# An antibody Fv against a helical surface of a Nitrosopumilus protein

The binder covered a largely helical surface of the Nitrosopumilus output domain-containing protein, where exposed valine, leucine and phenylalanine side chains lay among histidines and charged residues. The sequence used may represent a single domain of that protein.

Target sequence: MSESYDEYRELVAVAVEHALLVMGKLEFHKIQSVLHERYGITTANSLDNPEYLKNILRDYFGNSYQDILDTIYQVIDDKKDVKVIKDFLYVMGT

The binder was an antibody Fv, made of the variable domains of a heavy chain (HC) and a light chain (LC).

Starting design: VH: EVQLQQSGGELAKPGASVKMSCKSSGYSYPLYIIHWAKQAAGAGLEWIGYIILLRSHTAYNAAFKGKATLAADKSSSTAYMAAAALTSEDSAVYYCARDIDLSYLYWGQGTTLTVSS VL: DVLMTQAPLTLPVSLGDQASISCRSSQAVVVGGTLNFLEWYLQKPGQSPALLIYKGSERYSGVPDRFSGSGSGTDFTLKISRVEAEDLGVYYCFQDLYQPFTFGGGTKLEIK

Predicted starting complex, target first:
Amino acid sequence: MSESYDEYRELVAVAVEHALLVMGKLEFHKIQSVLHERYGITTANSLDNPEYLKNILRDYFGNSYQDILDTIYQVIDDKKDVKVIKDFLYVMGT
Amino acid sequence: EVQLQQSGGELAKPGASVKMSCKSSGYSYPLYIIHWAKQAAGAGLEWIGYIILLRSHTAYNAAFKGKATLAADKSSSTAYMAAAALTSEDSAVYYCARDIDLSYLYWGQGTTLTVSS
Amino acid sequence: DVLMTQAPLTLPVSLGDQASISCRSSQAVVVGGTLNFLEWYLQKPGQSPALLIYKGSERYSGVPDRFSGSGSGTDFTLKISRVEAEDLGVYYCFQDLYQPFTFGGGTKLEIK
Repeated sequence: MSESYDEYRELVAVAVEHALLVMGKLEFHKIQSVLHERYGITTANSLDNPEYLKNILRDYFGNSYQDILDTIYQVIDDKKDVKVIKDFLYVMGT
Repeated sequence: EVQLQQSGGELAKPGASVKMSCKSSGYSYPLYIIHWAKQAAGAGLEWIGYIILLRSHTAYNAAFKGKATLAADKSSSTAYMAAAALTSEDSAVYYCARDIDLSYLYWGQGTTLTVSS
Repeated sequence: DVLMTQAPLTLPVSLGDQASISCRSSQAVVVGGTLNFLEWYLQKPGQSPALLIYKGSERYSGVPDRFSGSGSGTDFTLKISRVEAEDLGVYYCFQDLYQPFTFGGGTKLEIK
């Protein structure tokens, strides 16, 4: 694994975790619990698992899902054009 | 190891404003979360709110909305709490506390605010 | 708001006694049936609060094993198997799942 990929994994995890904490600490812990129970993952694995993350977040948040995406975009900011992050964001937005 | 250093005690007159600080160190994860709490003399603890330093996202106890304002300087890992229109009911020790792993609080030493008439 | 009710408010003991402090929440402070967002803090005279127990039952590093936390849902208990002089002070429970986060009213542990 390159150092750059690990840095991007951390950035995406921070973006997702921040977006969930903006919704609330309860919501953060409920999502972590569901990710773990269904897929054996956490938000730390967000970069590698965009389809799983998208499905859970859309189901749980419904119309508020876009607010979560907007916050993720804001945190990622100038890294949104990095190939692996761009691919992640594409999956999250479709 | 987490360390918190709060600013020194404050003496204020009614109607004045105060701004106190809370500097944190020993943290590498960008989601710094600093809570604030109030303890009036002889009283229990009351949660004021928190701030997430990364983008200065705040959450407030409704009881303190309009009284307390939380702010942060991410580059120095410093959180601030300002309070305005002070009354004697604002006299208290104000604690900051670092949220550790969304699991528990590590408390600063406290800043004593005395509002005299 | 989640109301946290501690009992007793004052607990007089002799050194070496067992002590038991209860904390009840007006709604369950748990996620996934097992992850409790309930902490116990001790505030010794003139000091800031210090962590004893988190997640309902996890003893913080360096806290003596005479302290134990138990309970689930809405009912939690802190026990001290043999009280020592350094244990005196005010004990607070704290829930940090539902905003606003709330403390119990405190239990003062003192020598009778």

All structures and changes in binding described here were computed, and none was observed experimentally. Residues are numbered sequentially along each chain, not by an antibody convention, and binder residues carry the prefix HC or LC. A script chose the substitutions and built each variant on the best design so far, termed the template.

In the starting model, CDR-H1 lay along target Val14, Glu17, His18 and Leu21, while CDR-H2 met target His18, Val22 and Gln74. HC Leu102 of CDR-H3 rested against target Leu21, Phe28 and His29. The light chain covered target Lys25, Leu26, His29 and Lys30, with a salt bridge from LC Asp96 to target Lys25.

## The margins of the interface

HC Tyr50→Phe in CDR-H2 and LC Leu35→Phe in CDR-L1 were compared together with the starting template, and the predicted advantage in binding went to the template. HC Tyr50 had grazed target Leu21, and LC Leu35 had grazed target His29, whereas neither phenylalanine kept a stable contact. Removing a hydroxyl and enlarging a side chain thus brought no new packing, although the loss could not be assigned to either change alone.

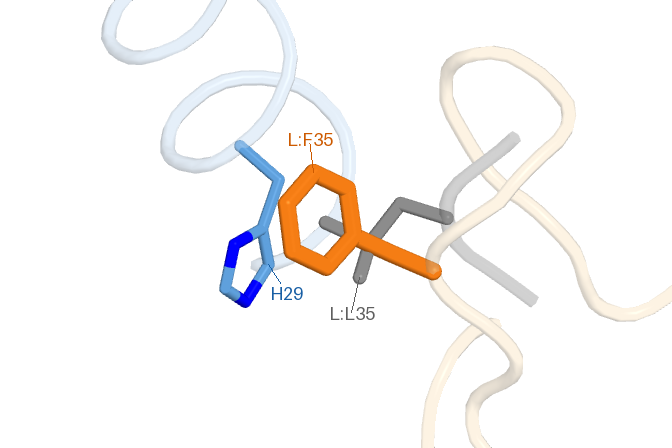
LC Leu35→Phe beside target His29, with the old side chain in gray, the new one in orange and the target residue in blue. In every panel, a dashed line is a polar contact in that particular model; a bond that most other predictions lack is treated as absent in the text.

Relative to the template, HC Leu53→Phe was predicted to bind better. Neither side chain at this CDR-H2 position made a lasting contact with the target, so direct contacts did not explain the gain. The ring may have helped to support the loop between HC Ile52 and HC Leu54, both of which did touch the target. The variant became the template.

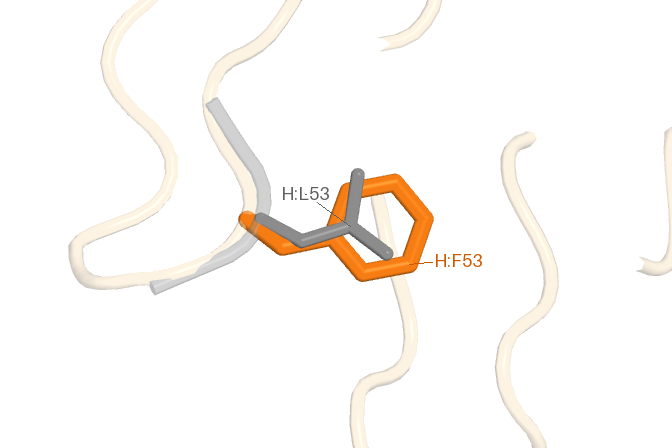
HC Leu53→Phe, with no target residue near enough to be drawn.

## CDR-L3 at target Leu26 and the heavy chain around target His18

The LC Leu97→Tyr variant was built from this template and was predicted to be much the weaker binder. In CDR-L3, the leucine had packed against target Leu26, pairing one aliphatic side chain with another. With tyrosine, the Fv could not be placed reliably on the target. A larger, rigid ring with a polar tip may have fitted this site poorly.

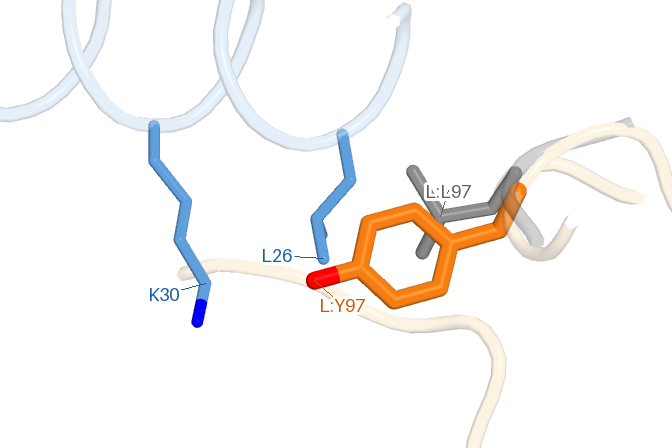
LC Leu97→Tyr, superimposed on the template's pose, with target Leu26 and Lys30.

In computed binding, the HC Leu31→Asn variant fell far short of the template. This CDR-H1 leucine had lain against target Glu17 and His18, and its replacement left no dependable model of the complex. Even polar residues offer nonpolar surface, here the glutamate's methylene groups and the face of the histidine ring. An amide, which is costly to withdraw from water, was probably a poor cover for them.

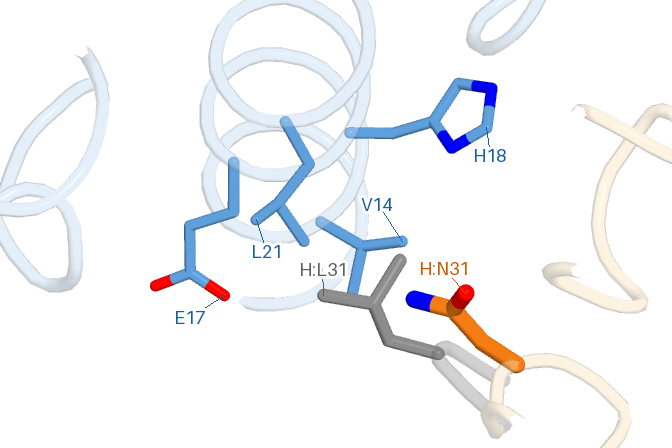
HC Leu31→Asn, overlaid on the template's pose, with target Val14, Glu17, His18 and Leu21.

LC Leu97→Phe within CDR-L3 was predicted to disfavor binding strongly. Where leucine had met target Leu26, phenylalanine left the binding arrangement uncertain. Because phenylalanine lacks the tyrosine hydroxyl, that group alone was unlikely to explain the earlier loss, and the bulk or flat shape of the ring became the likelier cause.

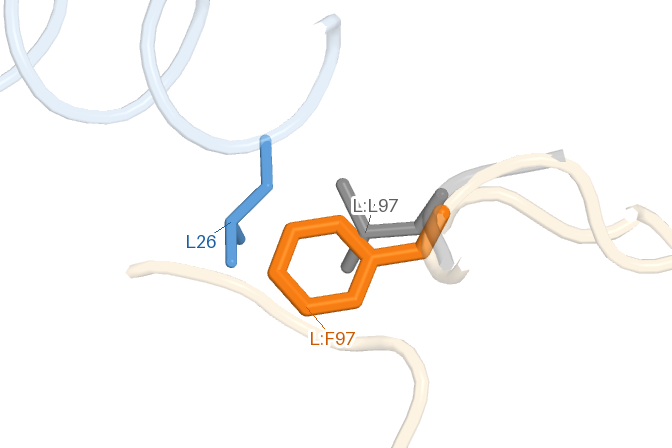
LC Leu97→Phe, placed in the template's pose, beside target Leu26.

Setting HC His57→Phe against the template gave an approximate tie in predicted binding. Both side chains packed against target Val22 from CDR-H2, which suggested that a flat ring sufficed here and that the histidine nitrogens contributed little. The template kept its histidine.

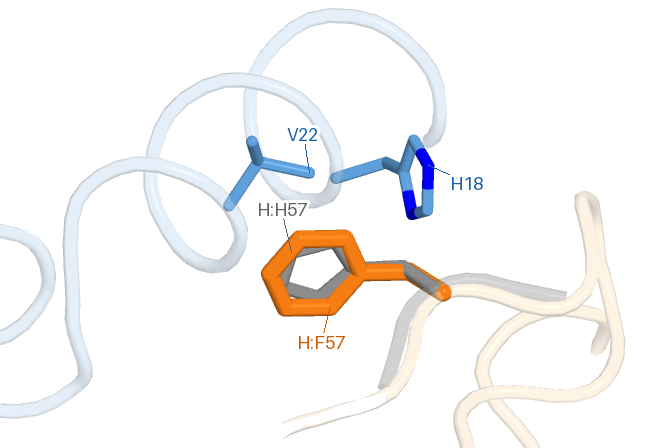
HC His57→Phe with target His18 and Val22.

Compared with the template, LC Leu97→Ser was expected to bind far worse. No credible complex emerged, and serine was probably too short and polar to replace the leucine against target Leu26. Taken with the aromatic variants, this result pointed to a need for both nonpolar character and a leucine-like size and shape.

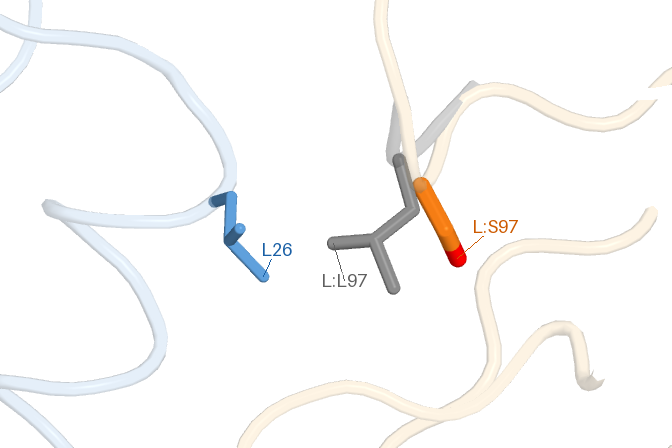
LC Leu97→Ser, superimposed on the template's pose, beside target Leu26.

## CDR-H2 against target His18, Leu21 and Val75

The HC Leu54→Thr variant, made from the same template, was modelled as by far the weaker binder. In the template, HC Leu54 lay against both target His18 and target Val75, but the variant had no well-defined placement. Threonine is shorter, branches close to the backbone and carries a hydroxyl, so it may have been unable to span that surface.

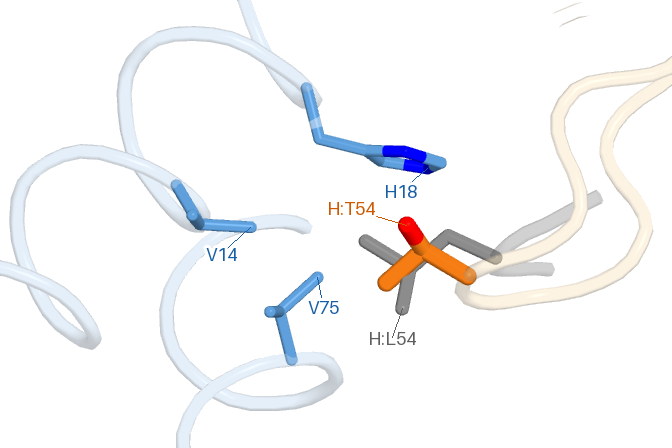
HC Leu54→Thr with target Val14, His18 and Val75.

The HC Leu54→Gln variant also greatly underperformed the template in predicted binding. Its model was too uncertain to show what replaced the leucine's contacts with target His18 and Val75. Glutamine has ample reach, which implied that length alone was insufficient and that a nonpolar tip mattered.

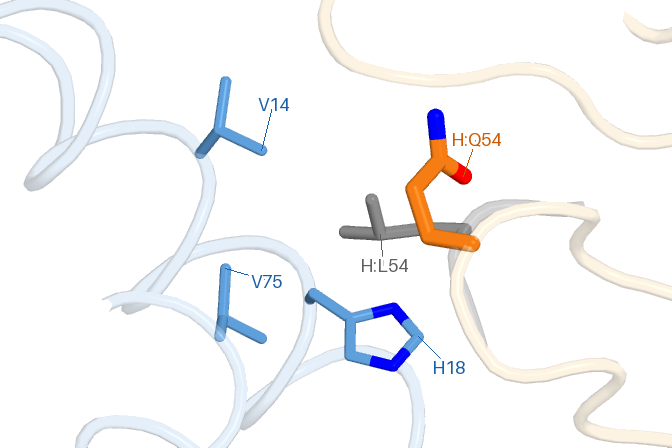
HC Leu54→Gln, overlaid on the template's pose, with target Val14, His18 and Val75.

Within the same loop, HC Ile52→Val strongly disfavored binding in the prediction. Valine still touched target His18 and Leu21, as isoleucine had, but HC Leu102 in CDR-H3 lost its contact with target Leu21. Removing a single methylene group may therefore have loosened the packing that these loops shared around the target leucine. A chemically conservative substitution could keep its own partners and still carry a large predicted cost.

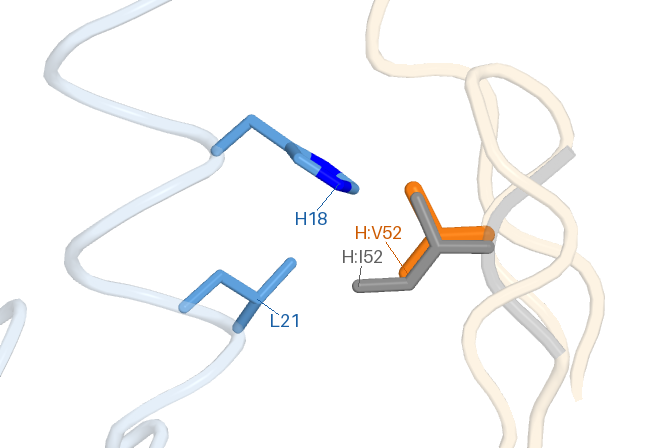
HC Ile52→Val with target His18 and Leu21.

Between HC Leu54→Tyr and the template, the computed advantage in binding lay heavily with the template. The leucine's packing against target His18 and Val75 gave way to a complex that could not be modelled with confidence. Tyrosine offered plenty of carbon surface, but as a broad ring ending in a hydroxyl. Together with threonine and glutamine, it suggested a site suited to a medium-sized, wholly aliphatic side chain.

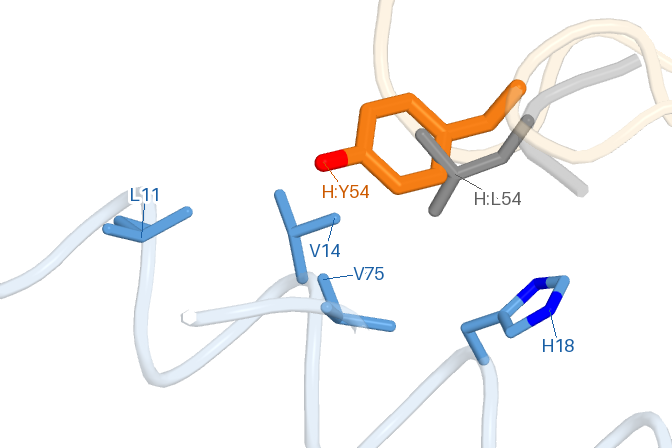
HC Leu54→Tyr with target Leu11, Val14, His18 and Val75.

Against the template, the combination of HC Leu54→Asn and LC Leu97→Phe was predicted to bind far worse. It replaced the leucine facing target His18 and Val75 as well as the one facing target Leu26, and yielded no trustworthy arrangement. Since LC Leu97→Phe had already caused a large loss alone, the result said little about the asparagine.

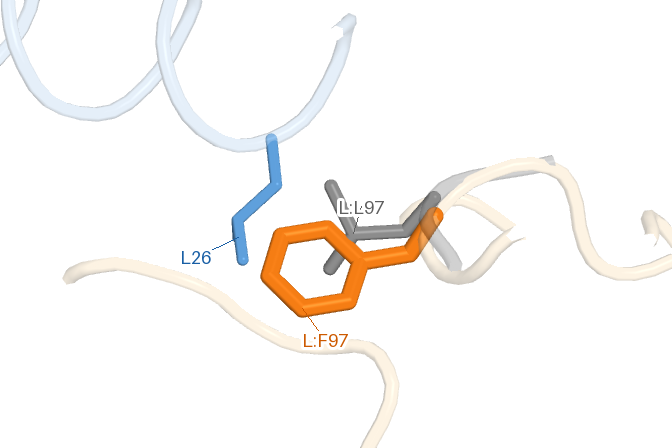
LC Leu97→Phe from the paired variant, placed in the template's pose, beside target Leu26.

## The loops surrounding target Leu21 and Lys25

A variant carrying LC Tyr98→Ser and LC Phe101→Arg in CDR-L3 was built next, and it was computed to be a much weaker binder than the template. LC Tyr98 had rested on target Leu26, whereas serine found no consistent partner. LC Phe101 had packed against target Lys25, and arginine instead brought a positive charge close to that lysine. The Fv shifted on the target, and HC Leu102 lost its contact with target His29. Lost packing and charge repulsion were both plausible causes, but the variant did not separate them.

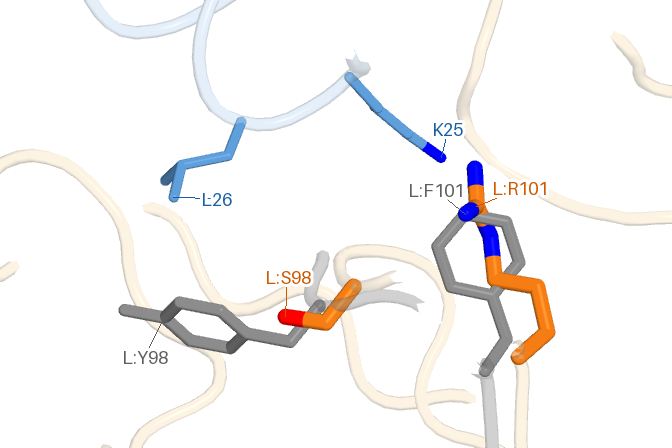
LC Phe101→Arg and LC Tyr98→Ser with target Lys25 and Leu26.

The HC Ile33→Leu variant outperformed the template in predicted binding. Isoleucine at this CDR-H1 position had made no persistent contact, while leucine, which branches one carbon farther from the backbone, reached target Leu21. Contacts nearby also changed: HC Asp99 gained a salt bridge to target Lys25, and HC Leu102 packed against the same lysine. In exchange, HC Leu102 left target His29, and target Lys25 lost its packing with LC Phe37 and its backbone hydrogen bond with LC Asp96, although the salt bridge to that aspartate remained. The gain may have come from the new packing, the added charge pairing or both. This variant, which retained HC Phe53, became the template.

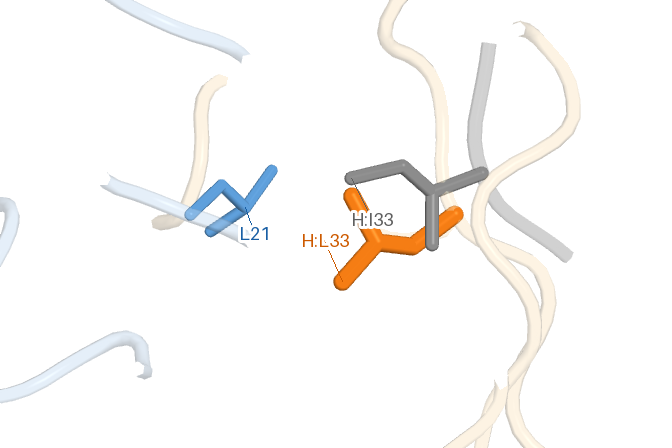
HC Ile33→Leu beside target Leu21.

Introduced together, HC Leu54→Lys in CDR-H2 and LC Gln99→Asn in CDR-L3 were predicted to disfavor binding severely. HC Leu54 had still covered target His18 and Val75, whereas LC Gln99 had only brushed target Gly24. The variant's position on the target was unresolved. A poorly accommodated charge at HC position 54 would agree with the earlier substitutions there, but a contribution from the light chain could not be excluded.

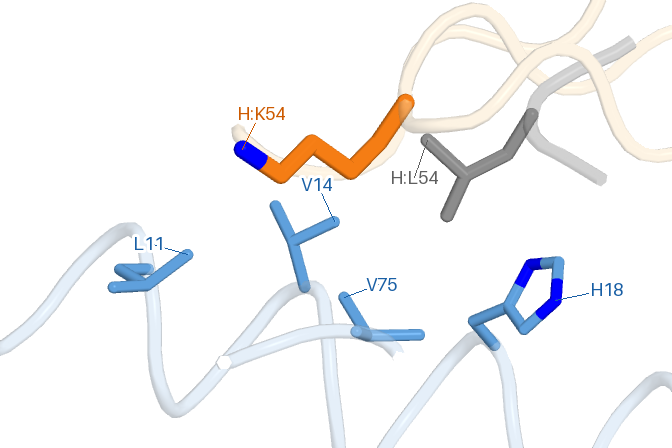
HC Leu54→Lys with target Leu11, Val14, His18 and Val75.

When HC His57→Val with LC Asp96→Gln was weighed against the template, predicted binding favored the template by a wide margin. The pair removed the ring that lay on target Val22 and a carboxylate that paired with target Lys25, and no reliable complex remained to inspect. Neutral glutamine cannot form a salt bridge, and valine lacks the flat face common to histidine and phenylalanine, so either substitution or both could have been responsible.

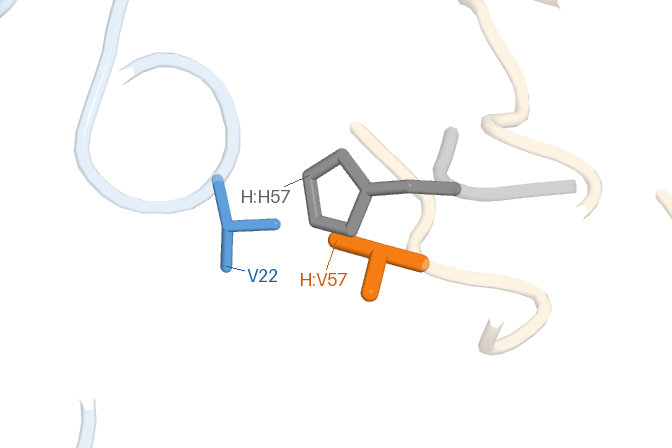
HC His57→Val beside target Val22.

Relative to the template, HC Tyr32→Ile combined with HC Leu102→Phe was predicted to bind better. HC position 32, in CDR-H1, had no stable contact with the target before or after. In CDR-H3, HC Leu102 had packed against target Leu21, Lys25 and Phe28. Phenylalanine kept the packing with target Leu21 and Phe28, gave up that with the lysine and made a backbone hydrogen bond to target His29, while HC Leu33 lost its contact with target Leu21. The larger ring may have filled this hydrophobic patch more fully, although an indirect effect of HC Ile32 remained possible. Both substitutions were kept.

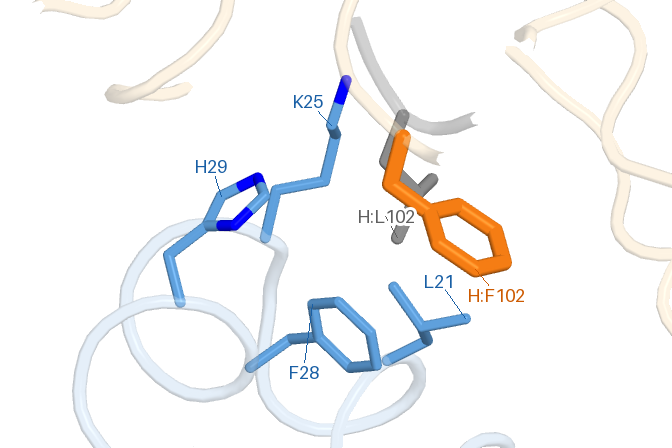
HC Leu102→Phe with target Leu21, Lys25, Phe28 and His29.

## The interface as a whole

That variant was the best design overall. It carried HC Tyr32→Ile, HC Ile33→Leu, HC Leu53→Phe and HC Leu102→Phe, with the light chain unchanged. Its interface was modelled with confidence, and it was predicted to bind far better than the starting design.

Final design: VH: EVQLQQSGGELAKPGASVKMSCKSSGYSYPLILIHWAKQAAGAGLEWIGYIIFLRSHTAYNAAFKGKATLAADKSSSTAYMAAAALTSEDSAVYYCARDIDFSYLYWGQGTTLTVSS VL: DVLMTQAPLTLPVSLGDQASISCRSSQAVVVGGTLNFLEWYLQKPGQSPALLIYKGSERYSGVPDRFSGSGSGTDFTLKISRVEAEDLGVYYCFQDLYQPFTFGGGTKLEIK

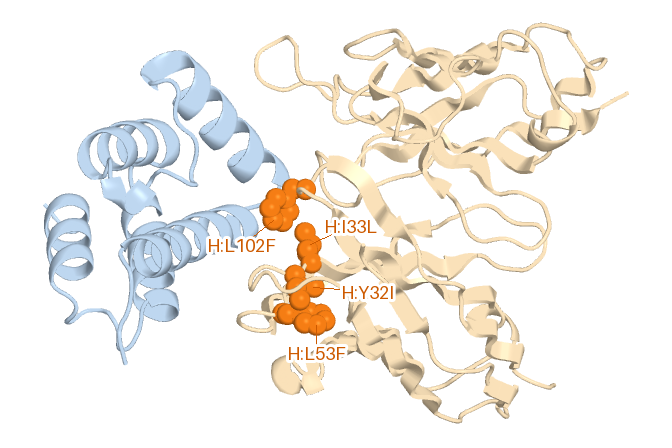
The whole final complex, with the target in pale blue, the binder in pale orange and the side chains that differ from the start as orange spheres.

The predictions favored closely fitted aliphatic side chains over the target's helical surface: HC Leu31 on target Glu17, His18 and Leu21, HC Ile52 on target His18 and Leu21, HC Leu54 on target His18 and Val75, and LC Leu97 on target Leu26 and His29. Against target Val22, HC position 57 accepted either histidine or phenylalanine. Leucine was preferred to isoleucine at HC position 33, and phenylalanine to leucine at HC position 53, although neither held a steady target contact in the final model. HC Phe102, lying on target Leu21 and Phe28, was favored in combination with HC Ile32.

Around target Lys25, the favored design combined the negative charges of HC Asp99 and LC Asp96 with the ring of LC Phe101, while LC Tyr98 covered the adjacent target Leu26. The interface was completed by residues whose preferences went untested: HC Tyr29 and HC Pro30 around target Val14, HC Arg55 at target His18 and Gln74, and LC Val31 and LC Phe37 at target His29.

The predictions argued against polar or aromatic replacements for HC Leu54 and LC Leu97, an amide in place of HC Leu31, and shortening of HC Ile52. With less certainty, because the evidence came from paired substitutions, they also argued against adding positive charge or removing negative charge beside target Lys25. Overall, they favored preserving the aliphatic contacts and acidic partners while refining the shape of the hydrophobic side chains around them.